# Supplementary Note: Side-Chain Changes in a Nanobody Modelled against TusC

## The chemical problem

The site considered here asks a binder to do two things at once. One part is a greasy helical surface, rich in methionine, valine and phenylalanine, which calls for well-fitted hydrophobic side chains. The other is a strand whose backbone can pair with a binder loop. Acidic residues lie around both, so misplaced charge could be costly. The target is the sulfurtransferase TusC from a Gammaproteobacteria bacterium, a member of a family that helps relay sulfur for tRNA modification. The binder is a nanobody.

All structures and binding effects described below were computed, and none was measured.

Target sequence: MRSVLYLVRRPPGLAANESIEMMLVSGVFEQPATVLFLDDGVWQLAAGQDASRVGRKDTAKALGALATYGVEALYVHAASAAARGIAPRDVTLTVDWIDDDGATRLLHGADVVITD

Starting nanobody sequence: QVQLQESGGGLVQAGGSLRLSCAASGGTLSNAIAAWFRQAPGKAREFAAGINWSSGSTDYEDSVKGRFTISRDNAKNTMYLQMNSLKPEDTAVYYCAALVQIRYSPDGQRILELYWGKGTQVTVSS

The two are predicted to dock like this:
């Protein structure tokens, strides 16, 4: 089994939707996905702030699908979230909050890295 | 820079068949994960069929299982979608997509990038 890491770095939009859709496709092929939200990608996790940023309905729905389709782990880079004022209470998805060392371990531990 | 080009779309009567092609240039699909998505008017783009190029493993959206067959030709760097028993509900713009390896990282990790084609129209009349 090959470990796959998706780096979600872009805010909500068409490009983010396309990346999420392909994550679902990739997961179907025996490559369970680990997802790390960092940089502007953390905006995709903020349900209340998603509404304030005029995010697309499709983006919010796609993120919910990640939790239900066997994506094994969702991570958020804590410093990226803090820099943008996103606290755990702003995130409805079950995610693990990791520091710089945790993010580095994920990046170095993956066999395949998919970036948006 | 990888480019994907779809062809084979058109107008067909319900019950008919079409074969779509997706040719890649500027890179190889030999280790790619590739797929067809479709977008009906006013709807979100949705997965239809996918293939792991290395293993040959395939998967299909439930609504197309048994009617659509995805395949590949390494020599032509081309993916195909054979669509049989077409229904008006299959009317959509069909897009090919691929996660293509663009490099290795210094640590030997595979770095993949997502590419999309421009789409080809399939219209199924009743």
């Amino acid at each position: 089994m090959r470990s796959v890491l998706y780096l979600v770095r872009r805010p909500p939009g068409l490009a983010a939707n396309e990346s999420i859709e392909m994550m679902l496709v990739s997961g179907v092929f025996e490559q369970p996905a680990t997802v790390l939200f960092l940089d502007d990608g953390v905006w995709q996790l903020a349900a209340g702030q998603d509404a304030s940023r005029v995010g697309r309905k499709d983006t919010a729905k796609a993120l919910g699908a990640l939790a239900t389709y066997g994506v094994e782990a969702l991570y958020v880079h804590a410093a990226s979230a803090a820099a943008r004022g996103i606290a755990p209470r702003d995130v409805t998805l079950t995610v693990d909050w990791i520091d710089d060392d945790g993010a580095t371990r994920l990046l170095h531990g993956a066999d395949v890295v998919i970036t948006d | 820079q990888v480019q994907l080009q779809e062809s084979g779309g058109g107008l067909v009567q319900a019950g008919g068949s079409l074969r779509l092609s997706c040719a890649a240039s500027g890179g190889t699909l030999s280790n790619a994960i590739a797929a067809w998505f479709r977008q009906a008017p006013g709807k979100a783009r949705e997965f239809a069929a996918g293939i792991n190029w290395s293993s040959g493993s395939t998967d299909y959206e439930d609504s197309v299982k048994g009617r659509f067959t995805i395949s590949r030709d390494n020599a032509k760097n081309t993916m195909y979608l054979q669509m049989n028993s077409l229904k008006p509900e299959d009317t959509a713009v069909y897009y090919c997509a691929a996660l293509v390896q663009i490099r290795y990282s210094p640590d030997g990790q595979r770095i993949l990038e997502l590419y999309w084609g421009k789409g080809t129209q399939v219209t199924v009349s009743s």

Numbering runs sequentially along each chain as shown and does not follow an antibody numbering scheme.

In the starting model, the binder's I33 (CDR1), N52, S57 and D59 (all CDR2) met target F29, while framework residues F37 and F47 and CDR1 residue A35 packed against target V25. Binder R45 formed a salt bridge with target E18. In CDR3, L99, L112 and L114 covered target M22, V112 and I114, and the side chain of Q109 hydrogen-bonded to the backbone of target L107 and A110. Each design below was compared with the reference, meaning the best predicted design up to that point.

## L99V

This design shortened a hydrophobic CDR3 side chain, and the change was predicted to be beneficial. Binder L99 had packed against target M22 and I114, and V99 kept both contacts. Valine preserved the hydrophobic character of the position, but the contacts alone do not explain the gain. V99 was carried into the reference.

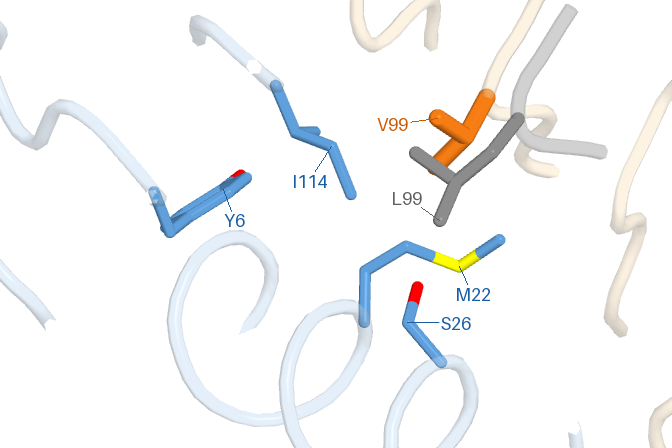
Close-up of L99V in the binder, with the old side chain in gray, the new one in orange and target residues, including M22 and I114, in blue. Each close-up shows one of several predicted models, with close polar atoms joined by dashes; the text goes by what most predictions agree on, which may be fewer bonds.

## T58M + L112V + L114V

One CDR2 change and two CDR3 changes were made together, and the combination was predicted to be strongly deleterious. In the reference, binder T58 made only slight contact with target F29. L112 packed on target V112 and I114 and paired through its backbone with V113 and T115; L114 packed on S19, M22 and D116 and paired with T115. The model gave no dependable placement for the new side chains. Shortening two hydrophobic residues may have weakened the CDR3 packing, but the three effects cannot be separated. The reference stayed as it was.

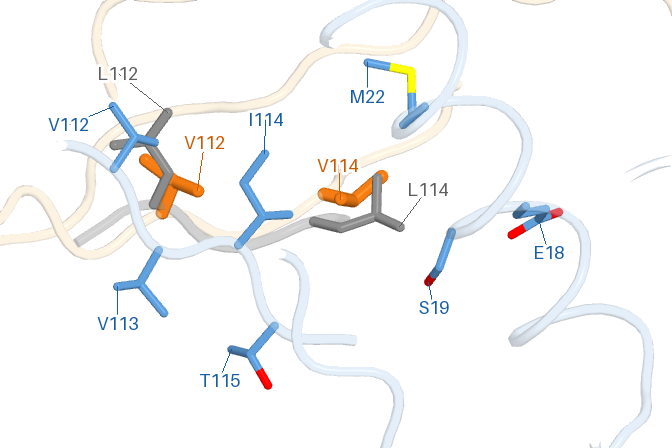
Close-up of L112V and L114V in the binder, near target M22, V112, I114 and T115.

## L114Y

Tested alone, this CDR3 change gave a poorer predicted binder. L114 had packed on target S19, M22 and D116, with a backbone hydrogen bond to T115. Y114 still reached M22 and D116 and added packing on I114 and T115, but the S19 contact and the backbone bond were lost, as was the contact between binder I33 and target S26. The larger aromatic side chain may have fitted this spot less easily. L114 was retained.

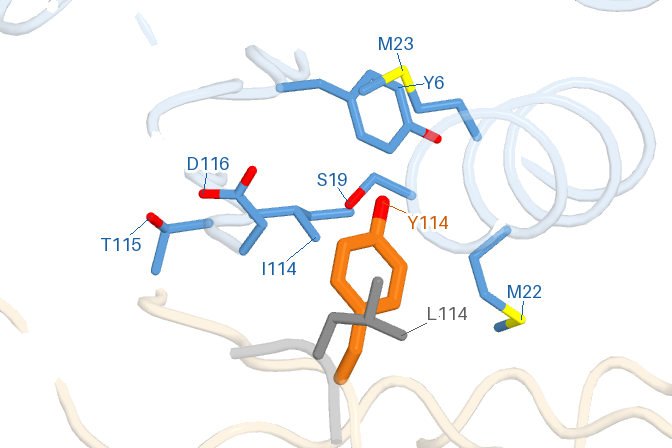
Close-up of L114Y in the binder, near target S19, M22, I114, T115 and D116.

## R110F + L114V

This pair of CDR3 changes was strongly disfavored by the calculation. Binder R110 had sat close to target R2, a pairing of like charges, while also packing on target V112 and forming backbone hydrogen bonds with D111 and V113. L114 had its contacts with S19, M22, D116 and T115. Neither replacement was placed dependably. Removing a positive charge from beside R2 might have been expected to help, yet the pair did not, and the contacts cannot show which change was responsible. Neither was kept.

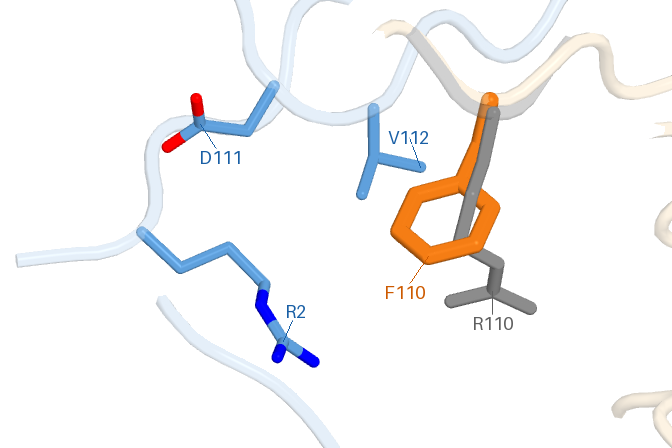
Close-up of R110F in the binder, laid onto the earlier design's pose, near target R2, D111 and V112.

## V100I + L112F + L114P

With these three CDR3 changes, predicted binding was improved. Binder residue 100 had no steady target contact before or after. F112 kept the packing of L112 on target V112 and I114 and its backbone bonds with V113 and T115. P114 kept S19 and M22 but gave up D116 and the backbone bond with T115. Elsewhere, I33 gained V25, R45 gained a salt bridge with E21, and W116 gained a hydrogen bond to the backbone of E18, while R110 lost V112. The large aromatic F112 plausibly suited its hydrophobic neighbors, though no single change can be credited. I100, F112 and P114 joined V99 in the reference.

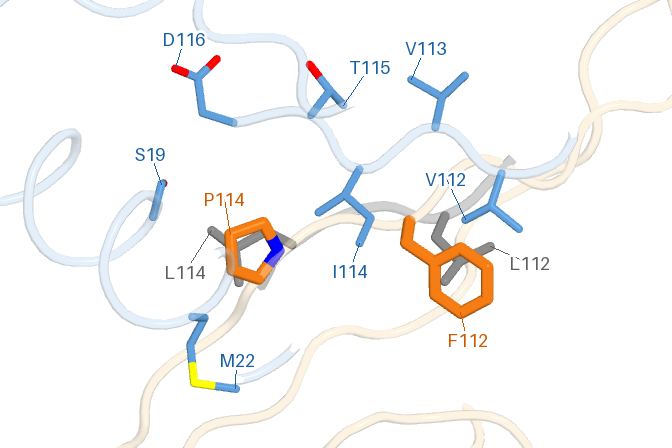
Close-up of L112F and L114P in the binder, near target S19, M22, V112, I114 and T115.

## A97I + F112M

Both changes lay in CDR3, and together they made a far poorer predicted binder. I97 still packed on target M22, as A97 had, and M112 reproduced every listed contact of F112. The differences appeared elsewhere: binder I33 lost target V25 and S26, and A35 lost M22, while R110 regained V112. The bulkier isoleucine may have disturbed the surrounding packing, but the pair leaves this unproven. A97 and F112 remained.

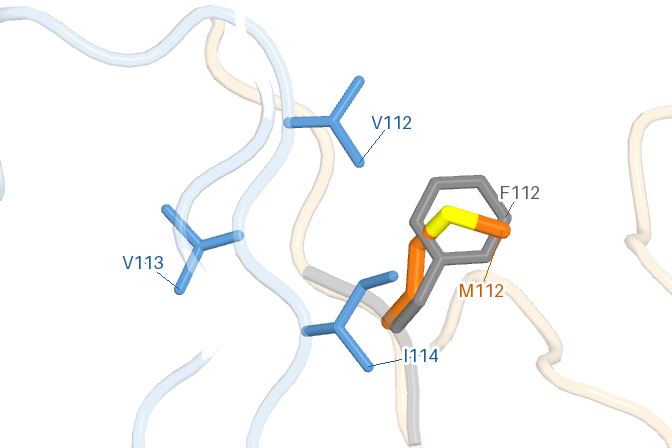
Close-up of F112M in the binder, near target V112, V113 and I114.

## Q109R

This single CDR3 change was predicted to be strongly deleterious. The neutral Q109 side chain had hydrogen-bonded to the backbone of target L107 and A110 and packed on H108. No dependable position was found for R109, so its own contacts cannot be judged. The longer, positively charged side chain may simply have been less well accommodated. Q109 was kept.

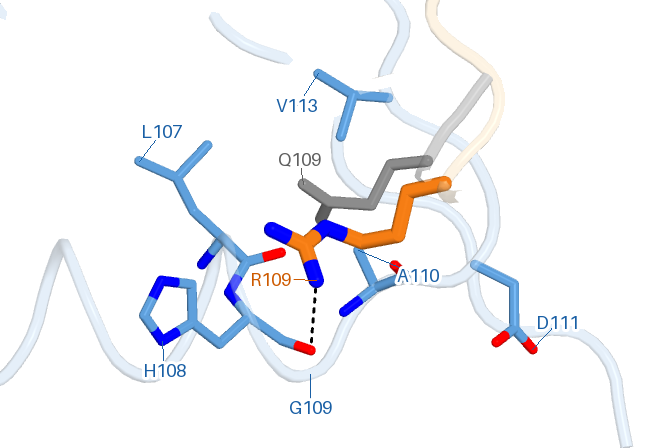
Close-up of Q109R in the binder, near target L107, H108 and A110.

## N52D + V99I + Q109R

The same arginine was tried again, now with a CDR2 change and a second CDR3 change, and predicted binding was greatly reduced. This time R109 was placed: it bonded to the backbone of target L107, H108 and A110 and packed on H108 and A110. I99 kept V99's contacts with M22 and I114. D52 still packed on F29 but lay near E30, where two negative charges would be expected to repel. Binder A35 also lost M22, and D107 lost its hydrogen bond to H108. Q109R had already been disfavored alone, so it probably contributed, despite its fuller set of contacts here. The reference was unchanged.

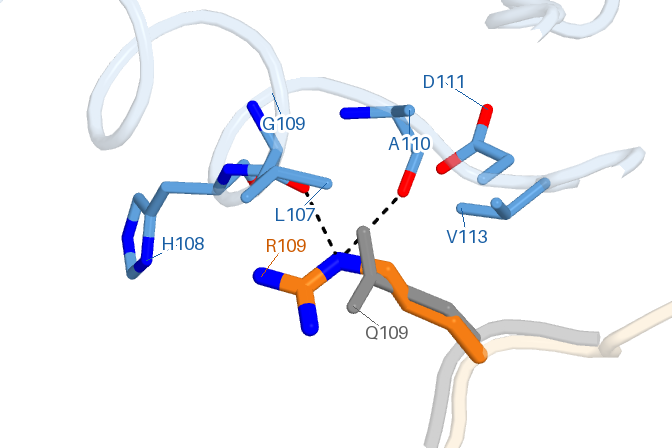
Close-up of Q109R in the binder, in the design that also carried N52D and V99I, near target L107, H108 and A110.

## I33Y + T58L

A CDR1 and a CDR2 change were combined here, and the calculation strongly disfavored the result. Binder I33 had packed on target V25, S26 and F29, whereas T58 had only grazed F29. Neither new side chain was placed dependably. Tyrosine brought a polar hydroxyl to a largely hydrophobic contact, which may have counted against it, but T58L was not tested separately. I33 and T58 stayed.

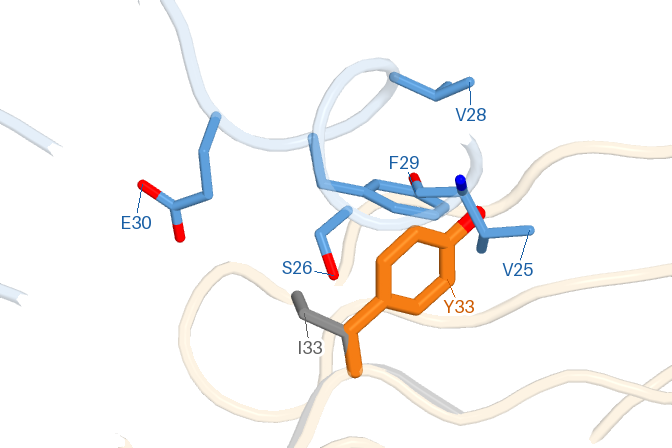
Close-up of I33Y in the binder, laid onto the earlier design's pose, near target V25, S26 and F29.

## I33S + I51W + A98M

This design altered all three CDRs and was a far poorer predicted binder than the reference. I33 had provided hydrophobic packing on target V25, S26 and F29; I51 and A98 had made only slight contact with F29 and M22, respectively. The new contacts could not be read with confidence. Small, polar serine would be expected to replace isoleucine's hydrophobic packing poorly, though the two added bulky side chains may also have mattered. None of the three was adopted.

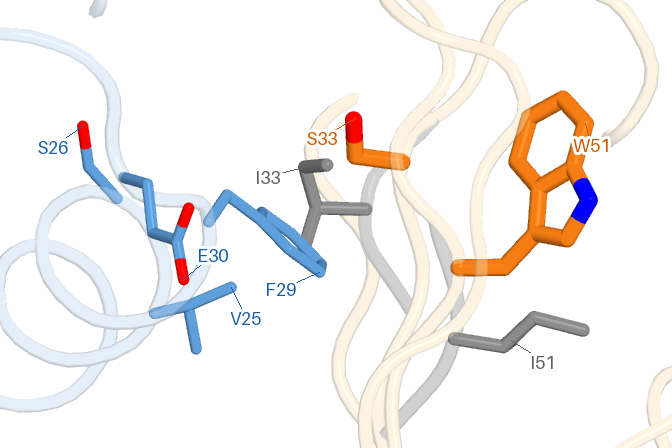
Close-up of I33S and I51W in the binder, near target V25, S26 and F29.

## V99L + Y104I

These two CDR3 changes, one of which restored the starting leucine, were predicted to be strongly beneficial. L99 packed on the same target residues as V99, M22 and I114, and residue 104 had no steady target contact in either form. Binder A35 gained V25, while R45 lost its salt bridge with E21. These small differences do not account for so large a gain, and its source cannot be assigned to either change. The reference now carried L99 and I104 with I100, F112 and P114.

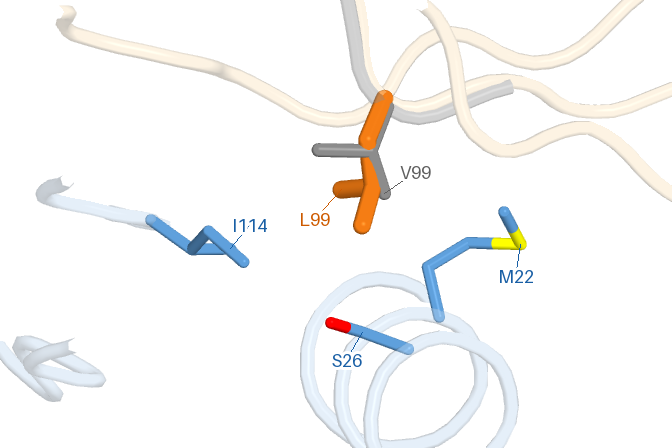
Close-up of V99L in the binder, near target M22, S26 and I114.

## A35W + L99S + F112T

One CDR1 and two CDR3 changes produced a strongly deleterious prediction. Binder A35 had packed on target V25, L99 on M22 and I114, and F112 on V112 and I114, with backbone bonds to V113 and T115. The replacements had no dependable placement. Serine and threonine are smaller and more polar than the residues they replaced, a likely poor match for these hydrophobic neighbors, but the large A35W change confounds the comparison. All three original residues were retained.

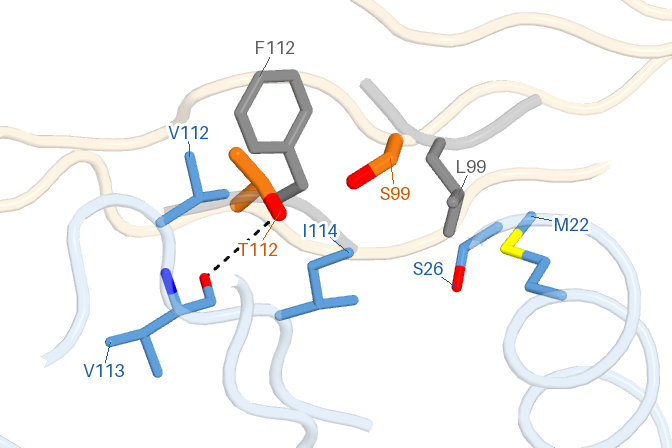
Close-up of L99S and F112T in the binder, near target M22, V112 and I114.

## A34K + D107L

Changing one CDR1 and one CDR3 residue greatly reduced predicted binding. Binder A34 had only touched target M22, and K34 made no steady contact. D107 had hydrogen-bonded to target H108; L107 merely packed against it. I33 lost V25 and E30, and Q109 lost its packing on H108. New links from R45 to E21 and from N52 to E30 did not offset the decline. Loss of the polar D107 interaction may have contributed, but the lysine was never isolated. A34 and D107 remained.

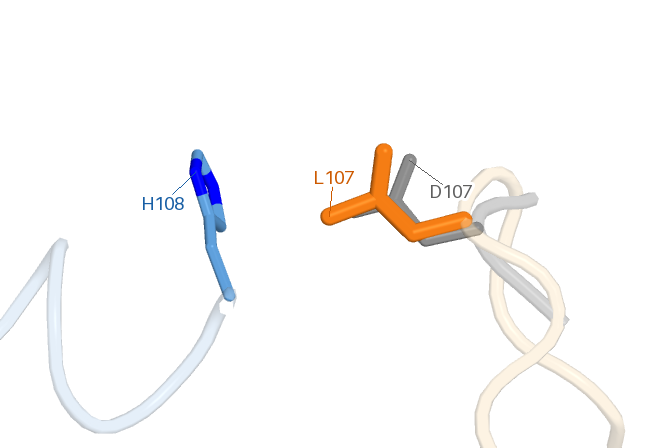
Close-up of D107L in the binder, beside target H108.

## G50D + I51L + P114G

This mix of two CDR2 changes and one CDR3 change was strongly disfavored by the calculation. The predicted pose itself shifted. D50 packed on target V28, L51 lost the slight contact I51 had made with F29, and G114 only brushed M22 and T115 where P114 had packed on S19 and M22. Binder I33 lost S26 and E30 but gained V28; F37 lost M22; R45 gained contact and a salt bridge with E21. Glycine's lack of a side chain plausibly explains the thinner packing at 114, but not necessarily the whole result. The reference was unaltered.

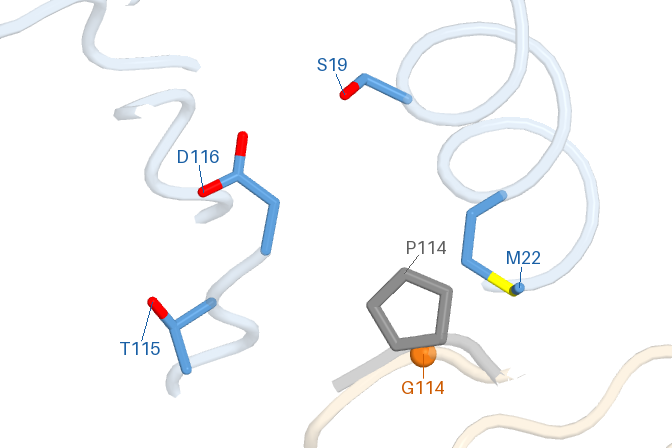
Close-up of P114G in the binder, near target S19, M22, T115 and D116.

## A97G

This single CDR3 change was predicted to be deleterious. A97 had packed on target M22, and G97 made only slight contact there. A new salt bridge between binder R45 and target E21 did not compensate. The loss of alanine's small hydrophobic side chain probably mattered. A97 was kept.

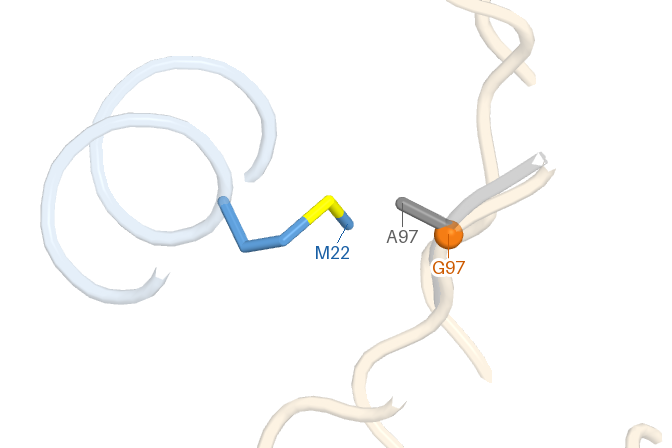
Close-up of A97G in the binder, beside target M22.

## N52V + L99D

A CDR2 and a CDR3 change were paired in this design, and the outcome was strongly deleterious by prediction. Binder N52 had packed on target F29, and L99 on M22 and I114. Neither new side chain was placed dependably. A negative charge at 99 would be expected to suit that hydrophobic contact badly, though N52V may have played a part. Both changes were dropped.

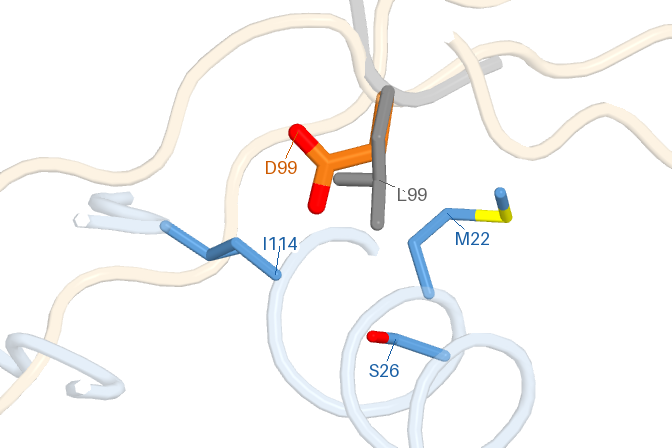
Close-up of L99D in the binder, laid onto the earlier design's pose, near target M22, S26 and I114.

## Q101E + I102L + P114L

Three CDR3 changes, including a return to the starting leucine at 114, gave a far poorer predicted binder. Residues 101 and 102 had no steady target contact before or after. L114 kept M22 and regained the backbone bond with T115 but lost S19. Elsewhere, I33 lost E30, A97 lost M22, and D107 lost its bond to H108. The regained backbone bond was evidently not enough, but the contacts do not identify which change did the harm. The reference stood.

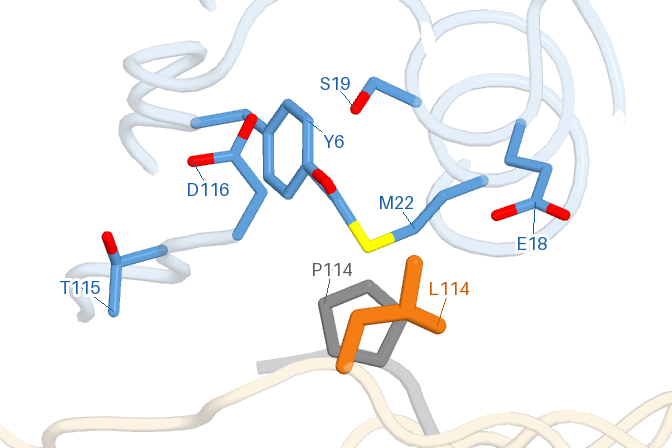
Close-up of P114L in the binder, near target S19, M22, T115 and D116.

## The best predicted design

The last reference was the best design overall, and its predicted binding was greatly improved over the start. It differed from the starting nanobody by V100I + Y104I + L112F + L114P, with L99 back to its original identity.

Final nanobody sequence: QVQLQESGGGLVQAGGSLRLSCAASGGTLSNAIAAWFRQAPGKAREFAAGINWSSGSTDYEDSVKGRFTISRDNAKNTMYLQMNSLKPEDTAVYYCAALIQIRISPDGQRIFEPYWGKGTQVTVSS

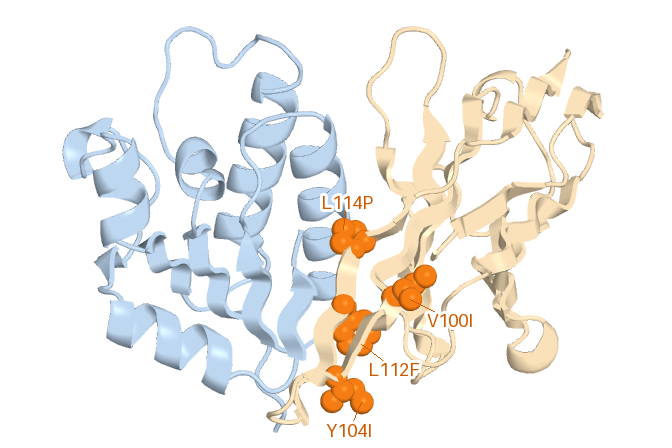
The whole final complex, with the target in pale blue, the binder in pale orange and the side chains that differ from the start shown as orange spheres.

## What this target wants from a binder

The predictions favor a hydrophobic CDR3 surface against target M22, V112 and I114. At binder 99, leucine and valine each appeared in improved designs, so the preference between them seems to depend on context; serine and aspartate appeared only in strongly disfavored combinations. At 112, phenylalanine is the favored choice, although it was never tested alone. At 114, proline belonged to the best design, tyrosine was disfavored by itself, and valine, glycine and a return to leucine failed only in company. Binder 97 favors alanine: glycine alone was worse, and isoleucine was unfavorable in a pair.

Near target V25, S26 and F29, the predictions favor keeping isoleucine at binder 33, since both polar replacements fell in poor combinations. N52 is best left alone on the same cautious grounds. Facing target L107, H108 and A110, neutral glutamine at 109 has the clearest support, because arginine was strongly disfavored on its own. Aspartate at 107, with its hydrogen bond to H108, also seems worth keeping. The framework contacts of R45 and W116 with target E18 recur in the best design but were never tested by substitution.

The main things to avoid are polar or charged side chains in the hydrophobic contacts, extra negative charge near target E30, and arginine at binder 109. Contact lists alone are a limited guide: several poor designs kept most of their contacts, and the largest predicted gain came with hardly any change in them.